Q: What is the starting design, and how does it sit?

The target, a DUF659 domain-containing protein from Rhizophagus irregularis: MQSISNEDQQELEFLLDRAFYSTGIPFNTIDNENFQIFLKKACPSFKIPTQAATKNVLNKPPYFCLTSDGWSNINKEPLINYMITTPKPIFYKSVNTKKQSYNAENIAKGIEDVMIEAGINKFVAVITDNANNMKAAWRILKEKYPNKIFLGC

The 71-residue minibinder: SAIEQTEREIRFLEELIEGLQKIVERIEEKENMSEDDHTLAIILQIIISILYNMLRKRQRRLAELEEAAKQ

Here is the predicted structure of the unmutated complex.
């Protein structure tokens, strides 16, 4: 990957060093080698996409990432929150799932519906938890969207 | 205290996210983005999304700690 400007590279290194500090990684391990360590601790399934994997998503920025997150409200109803990062985070919607089977097919459809509603071609990545039903949903989605990135955190 | 530690983690995550967002914005403002520029922007967007997930978890934890402290 070709480098960014020297000023942007230095700022990225500084911010990544601070990320290691904020996550409890010892200060004496701050350098560029810890970039991979930080990403693997924060997101074990993360892999740096290749240029071949990104070429069919090369379009006009901004690029969108979808994050899903399951939680329960005060009435103990199961909800999925969807956020879109542009890179600013935008809460998109909550979906109540209590009447639906939470299997891979329903998870994949829920994710796909959000992307279609918000503009499928802008999304480069989907980030979920790393549960087995999420991994199965990623396999379903990758058949339709082989150039989008799916990962668990 | 757990509250103070969680607040420190939130501040650090917010500052990191803001810094990374500015880098993405500078890359995306280029008139002629290379393939490497597009790839880096996509990678940084993924990192920002991961950091937001961590931030939201810390914000929920802080709210829980503050609610418990009211009792």
């Amino acid at each position: 990957m070709q480098s960014i400007s020297n000023e942007d590279q230095q700022e990225l290194e500084f911010l990544l060093d601070r990320a290691f500090y904020s996550t409890g990684i010892p200060f004496n391990t701050i350098d560029n080698e810890n970039f991979q360590i930080f990403l693997k601790k924060a997101c074990p399934s993360f892999k740096i996409p290749t240029q071949a994997a990104t070429k069919n998503v090369l379009n006009k920025p901004p690029y969108f990432c979808l994050t899903s997150d399951g939680w329960s409200n005060i009435n103990k109803e199961p909800l999925i929150n969807y956020m879109i990062t542009t890179p600013k985070p935008i809460f998109y919607k909550s979906v109540n799932t209590k009447k639906q089977s939470y299997n891979a097919e329903n998870i994949a459809k829920g994710i796909e519906d959000v992307m279609i509603e918000a503009g499928i071609n802008k999304f480069v990545a989907v980030i979920t938890d790393n549960a087995n039903n999420m991994k199965a949903a990623w396999r379903i989605l990758k058949e339709k969207y082989p150039n989008k990135i799916f990962l668990g955190c | 205290s757990a509250i103070e530690q969680t607040e420190r983690e939130i501040r650090f995550l917010e500052e990191l996210i803001e810094g990374l967002q500015k880098i993405v914005e500078r890359i995306e403002e280029k008139e002629n983005m290379s393939e490497d520029d597009h790839t880096l922007a996509i990678i940084l967007q993924i990192i920002i999304s991961i950091l937001y997930n961590m931030l939201r978890k810390r914000q929920r934890r802080l709210a829980e700690l503050e609610e418990a402290a009211k009792q």

A: Its second helix makes most of the contacts, laying Ile43, Ile46, Ile47 and Ile50 against hydrophobic target residues including Phe35, Cys43, Phe46, Ile48 and Leu151. Its first helix reaches target Pro61 and Pro87. All structures and effects on binding here are a model's predictions, not measurements.

Q: The first step makes two binder mutations, Ile43Arg and Tyr52Thr. What happens?

A: Predicted affinity is about unchanged, so the start remains the parent sequence. The pose shifts, but arginine keeps isoleucine's contacts with target Ile48 and Pro49, adding Ile30 and a hydrogen bond to Pro49's backbone. Threonine, like tyrosine, rests on target Pro89.

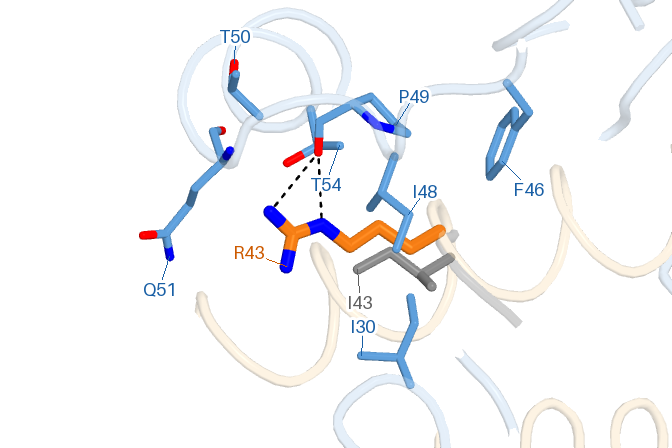
Ile43Arg near target Ile48 and Pro49, with the old side chain gray, the new orange and target residues blue. Dashes in these pictures mark polar contacts in a single prediction; some don't hold up in repeat predictions, and the text doesn't count them.

Q: What about Glu15Arg with Gln21Glu, in the first helix?

A: This pair scores above the parent sequence and replaces it. Glu15 has no steady partner, whereas arginine forms a salt bridge with target Glu13. Glu21 trades glutamine's hydrogen bond to target Pro87's backbone for a salt bridge with Lys88. Complementary charges plausibly help, though the pose shifts and neither mutation is isolated.

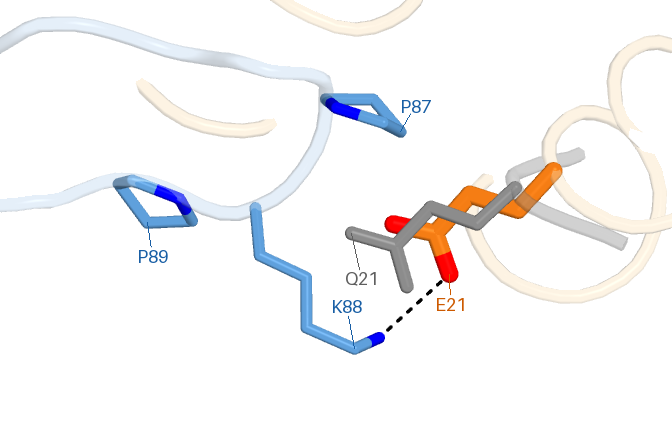
Gln21Glu beside target Pro87, Lys88 and Pro89.

Q: And Ile46Thr, in the second helix?

A: Predicted affinity is lower, so isoleucine stays. Threonine still meets target Phe46 and Ala125 but loses Val124. A smaller, polar side chain probably fills this greasy site less well.

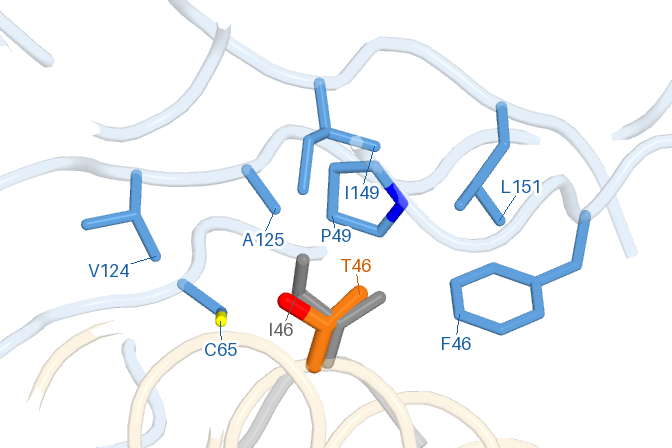
Ile46Thr among target Phe46, Val124 and Ala125.

Q: How do Arg26Leu and Arg60Tyr fare?

A: They score below the parent sequence and are dropped. Leucine exchanges a hydrogen bond to target Ser22's backbone for contact with Ile25. Tyrosine only grazes target Asp69, Arg60's salt-bridge partner. Either lost polar interaction could be responsible.

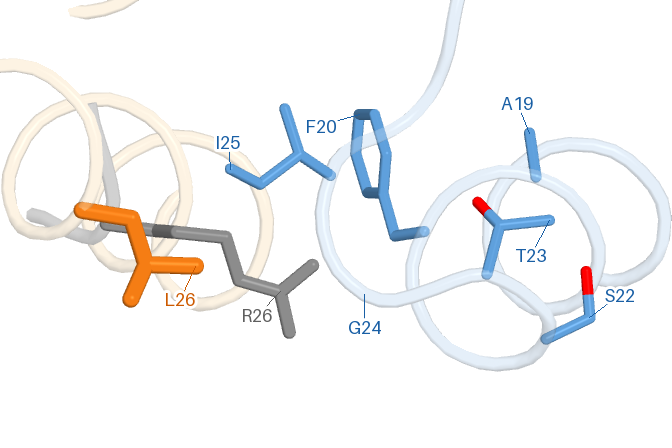
Arg26Leu near target Ser22 and Ile25.

Q: What does Glu35Gln do?

A: It scores level with the parent sequence, which stays. Glutamate hardly reaches target Lys55, and glutamine leans on Gln51 instead, so the charge seems dispensable.

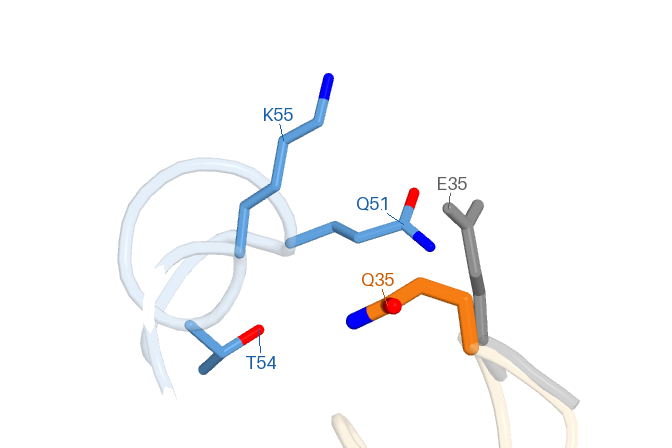
Glu35Gln beside target Gln51 and Lys55.

Q: And Phe12Met?

A: Predicted affinity hardly moves, and phenylalanine stays. Its ring touches target Ile4, Gln9, Leu12, Glu13 and Phe38, while methionine keeps only Gln9. That first-helix packing apparently contributes little.

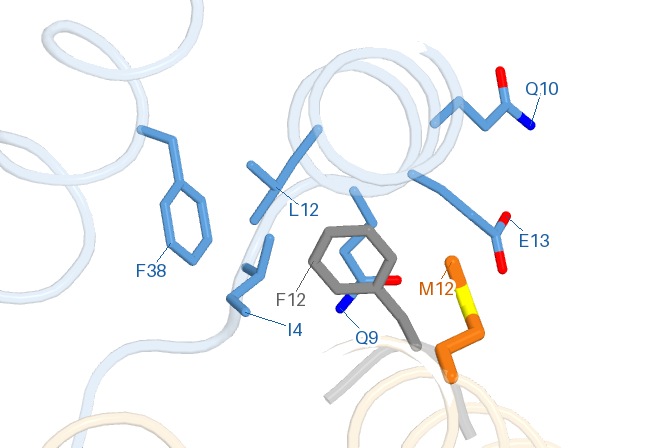
Phe12Met near target Ile4, Gln9 and Phe38.

Q: The next step pairs Thr39Ala with Gln45Asn. What follows?

A: The score is about the same, and neither is kept. Alanine stays against target Gln51 and Thr54 but cannot hydrogen-bond to Thr54 as threonine does. The shorter asparagine loses glutamine's hydrogen bonds to target Tyr63 and Thr85. These bonds may matter little, or new contacts elsewhere may compensate.

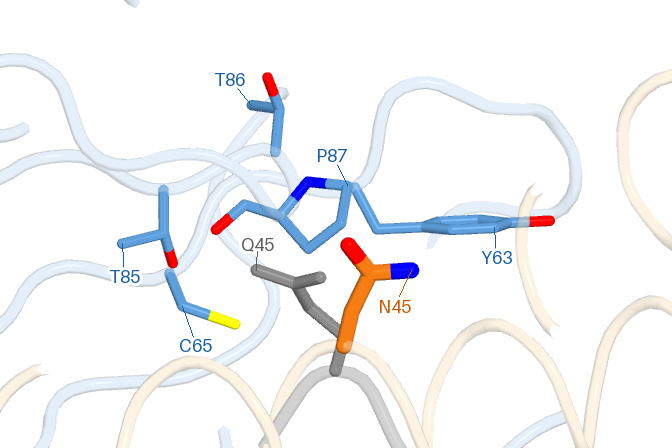
Gln45Asn near target Tyr63, Thr85 and Pro87.

Q: What about Leu44Pro with Ile50Met?

A: This variant scores far below the parent sequence and is discarded. Leu44 ordinarily touches target Ile30, and Ile50 nestles among Cys43, Phe46, Leu151 and Cys153, but the variant cannot be placed reliably. Proline may disrupt the main binding helix, although methionine's share is unknown.

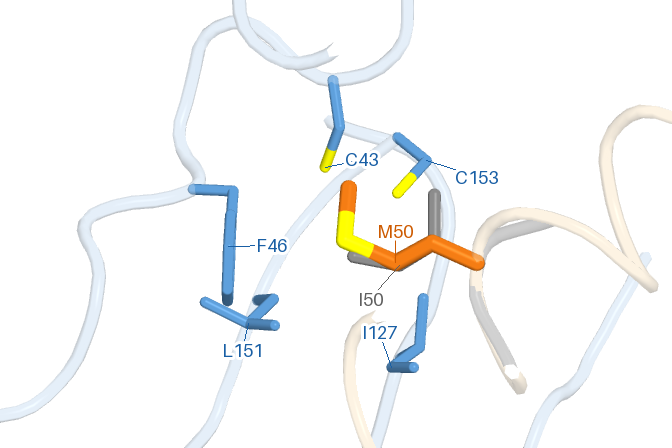
Ile50Met near target Cys43, Phe46 and Leu151, with the variant overlaid on the earlier pose.

Q: How about Glu9Ala and Met33Gln?

A: Predicted affinity is similar, so the parent sequence stands. Alanine gives up a hydrogen bond to target Ser3, and glutamine, in the binder's loop, merely brushes Pro61 where methionine packs. Neither contact looks essential.

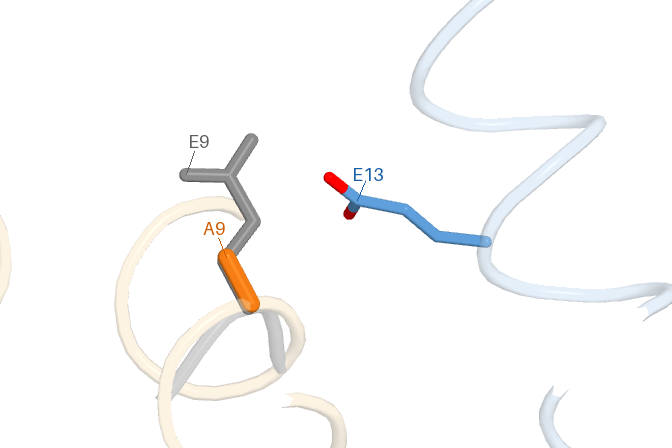
Glu9Ala near target Glu13, with the old binder overlaid on the new pose.

Q: What comes of Gln45Tyr?

A: Predicted affinity is higher, and this becomes the parent sequence. Tyrosine gives up glutamine's hydrogen bonds but lies against target Pro62, Tyr63, Thr86 and Pro87. Aromatic rings pack well on prolines, so broad contact probably suits this loop surface. That fits asparagine's earlier loss of the same bonds at no evident cost.

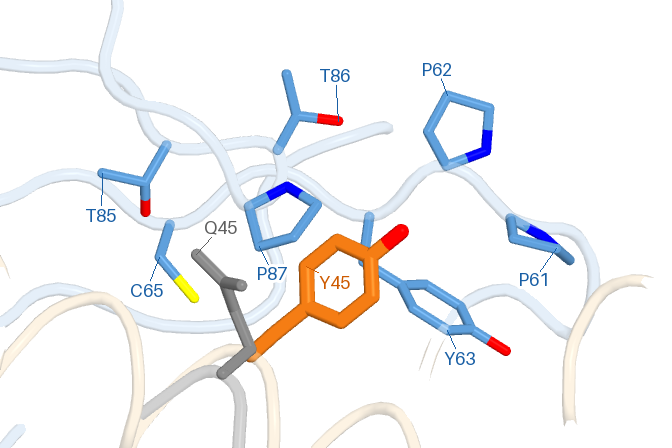
Gln45Tyr among target Pro62, Tyr63, Thr86 and Pro87.

Q: And Phe12Tyr with Arg56His?

A: They score about even with the parent sequence and are left behind. Tyrosine moves from target Glu13 and Leu16 toward Asn34, hydrogen-bonding to the backbones of Asp31 and Phe35. Histidine touches target Pro89 but loses arginine's contacts with Thr67, Asp69 and Met83. Gains and losses may cancel.

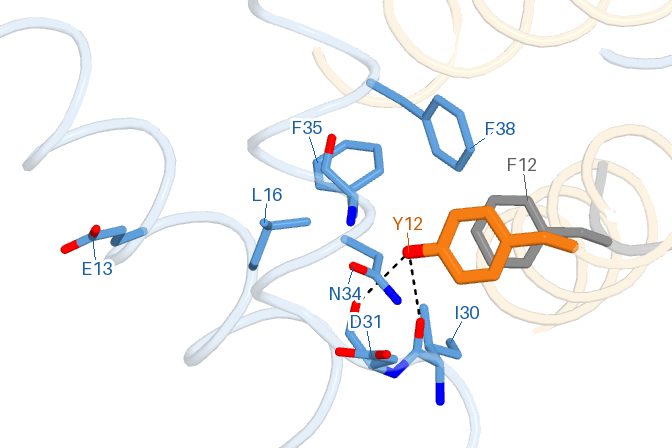
Phe12Tyr near target Asp31, Asn34 and Phe35.

Q: What about Phe12Asn with His38Ser?

A: Predicted affinity stays much the same, as does the parent sequence. Asparagine finds no stable partner, and serine loses histidine's hydrogen bonds to target Asn59 and Tyr63. The contacts don't explain why this costs so little.

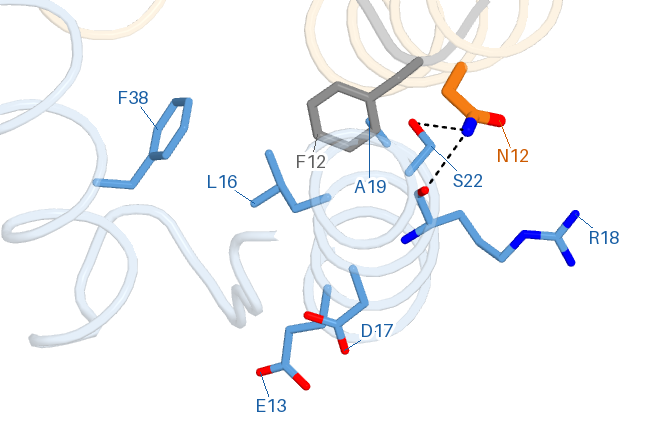
Phe12Asn near target Glu13, Leu16 and Phe38.

Q: How does Ile46Tyr do?

A: Predicted affinity is far lower, and isoleucine stays. Tyrosine retains target Phe46, Ala125, Ile149 and Leu151, adding Pro49 and a hydrogen bond to Lys47's backbone. But the pose shifts and other binder residues lose contacts, suggesting the ring is too bulky. Together with threonine's result, this points to a medium-sized hydrophobic site.

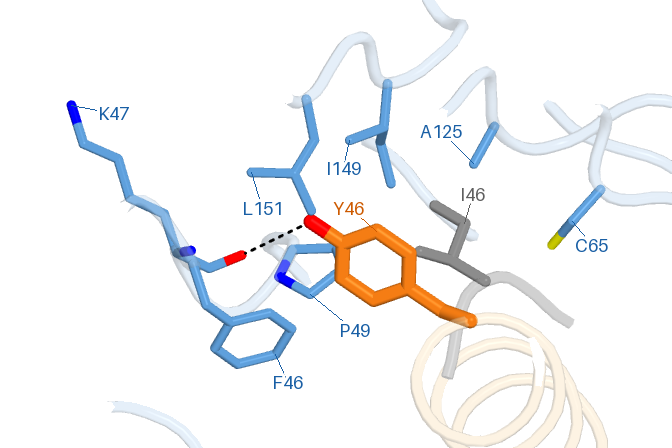
Ile46Tyr among target Phe46, Lys47, Ile149 and Leu151.

Q: And Asn53Arg?

A: It roughly ties with the parent sequence and is not kept. Asparagine simply touches target Asp69, while arginine forms a salt bridge with it and hydrogen-bonds to the backbones of Ser68 and Cys153. Shedding water and fixing a flexible side chain may offset those bonds.

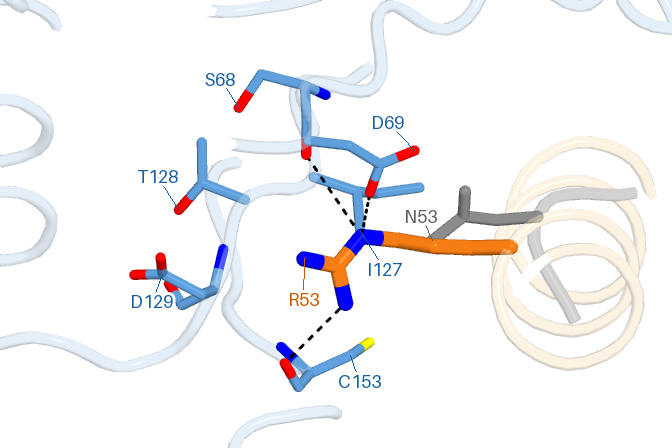
Asn53Arg near target Ser68, Asp69 and Cys153.

Q: What happens with Asp36Lys and Tyr52Thr?

A: They score above the parent sequence and are carried forward. Lysine loses aspartate's hydrogen bond to target Gln51. Threonine keeps target Pro89 and swaps Lys88 for Met83, while binder Ile17 and Val24 gain contacts with Pro89 and Pro87. The smaller residue may let the first helix settle closer. However, Tyr52Thr brought no gain alongside Ile43Arg, so neither mutation can take the credit alone.

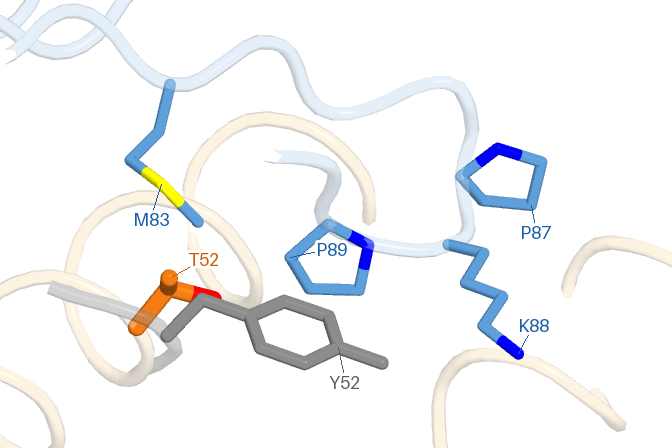
Tyr52Thr beside target Met83, Lys88 and Pro89.

Q: And Asn53Phe?

A: There is no clear change in predicted affinity, so asparagine stays. Here it touches target Thr67, and phenylalanine adds Asp69, Thr128, Asp129 and Cys153. This largely polar patch may offer a ring little reward.

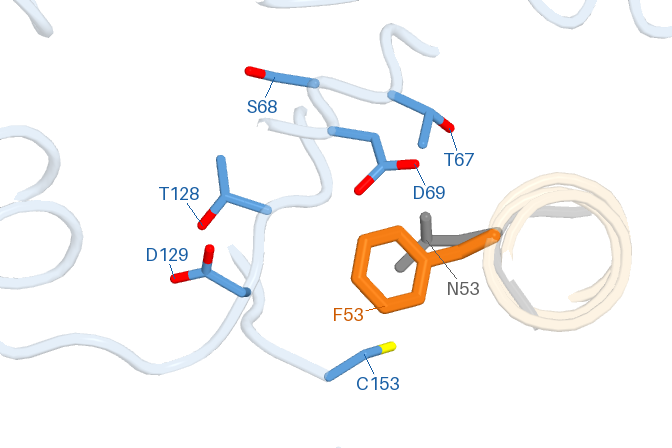
Asn53Phe near target Thr67, Asp69 and Asp129.

Q: Which design is best overall?

A: The one carrying Glu15Arg, Gln21Glu, Asp36Lys, Gln45Tyr and Tyr52Thr. It scores far above the start, with a confidently predicted interface.

Its sequence: SAIEQTEREIRFLERLIEGLEKIVERIEEKENMSEKDHTLAIILYIIISILTNMLRKRQRRLAELEEAAKQ

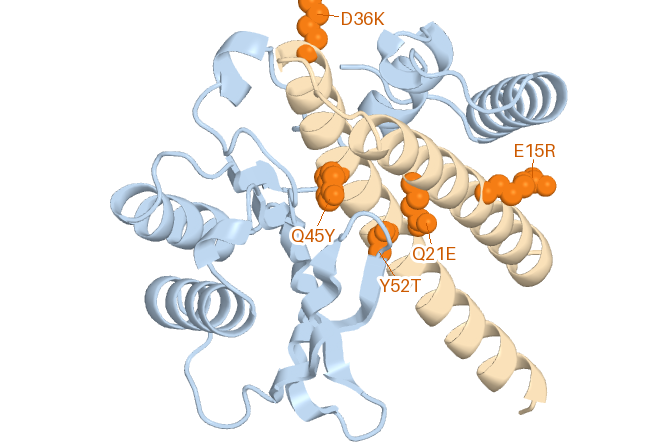
The final complex, with the target pale blue, the binder pale orange and the changed side chains as orange spheres.

Q: What does this target want from a binder?

A: The predictions favor an unbroken second helix presenting hydrophobic side chains at 43, 46, 47 and 50, though 43 appears to tolerate arginine. Position 46 prefers isoleucine to both threonine and tyrosine, while 45 benefits from tyrosine against target Tyr63 and Pro87.

Arg15 with Glu21 is favored as a pair, although Arg15 ends up with target Asp17 and Glu21 loses its salt bridge. Lys36 with Thr52 is likewise supported only as a pair. Positions 12, 35 and 53 accept the alternatives tried without benefit.

The predictions argue against proline at 44 combined with methionine at 50, and against replacing both Arg26 and Arg60, the latter paired with target Asp69. Extra contacts alone do not reliably raise predicted affinity.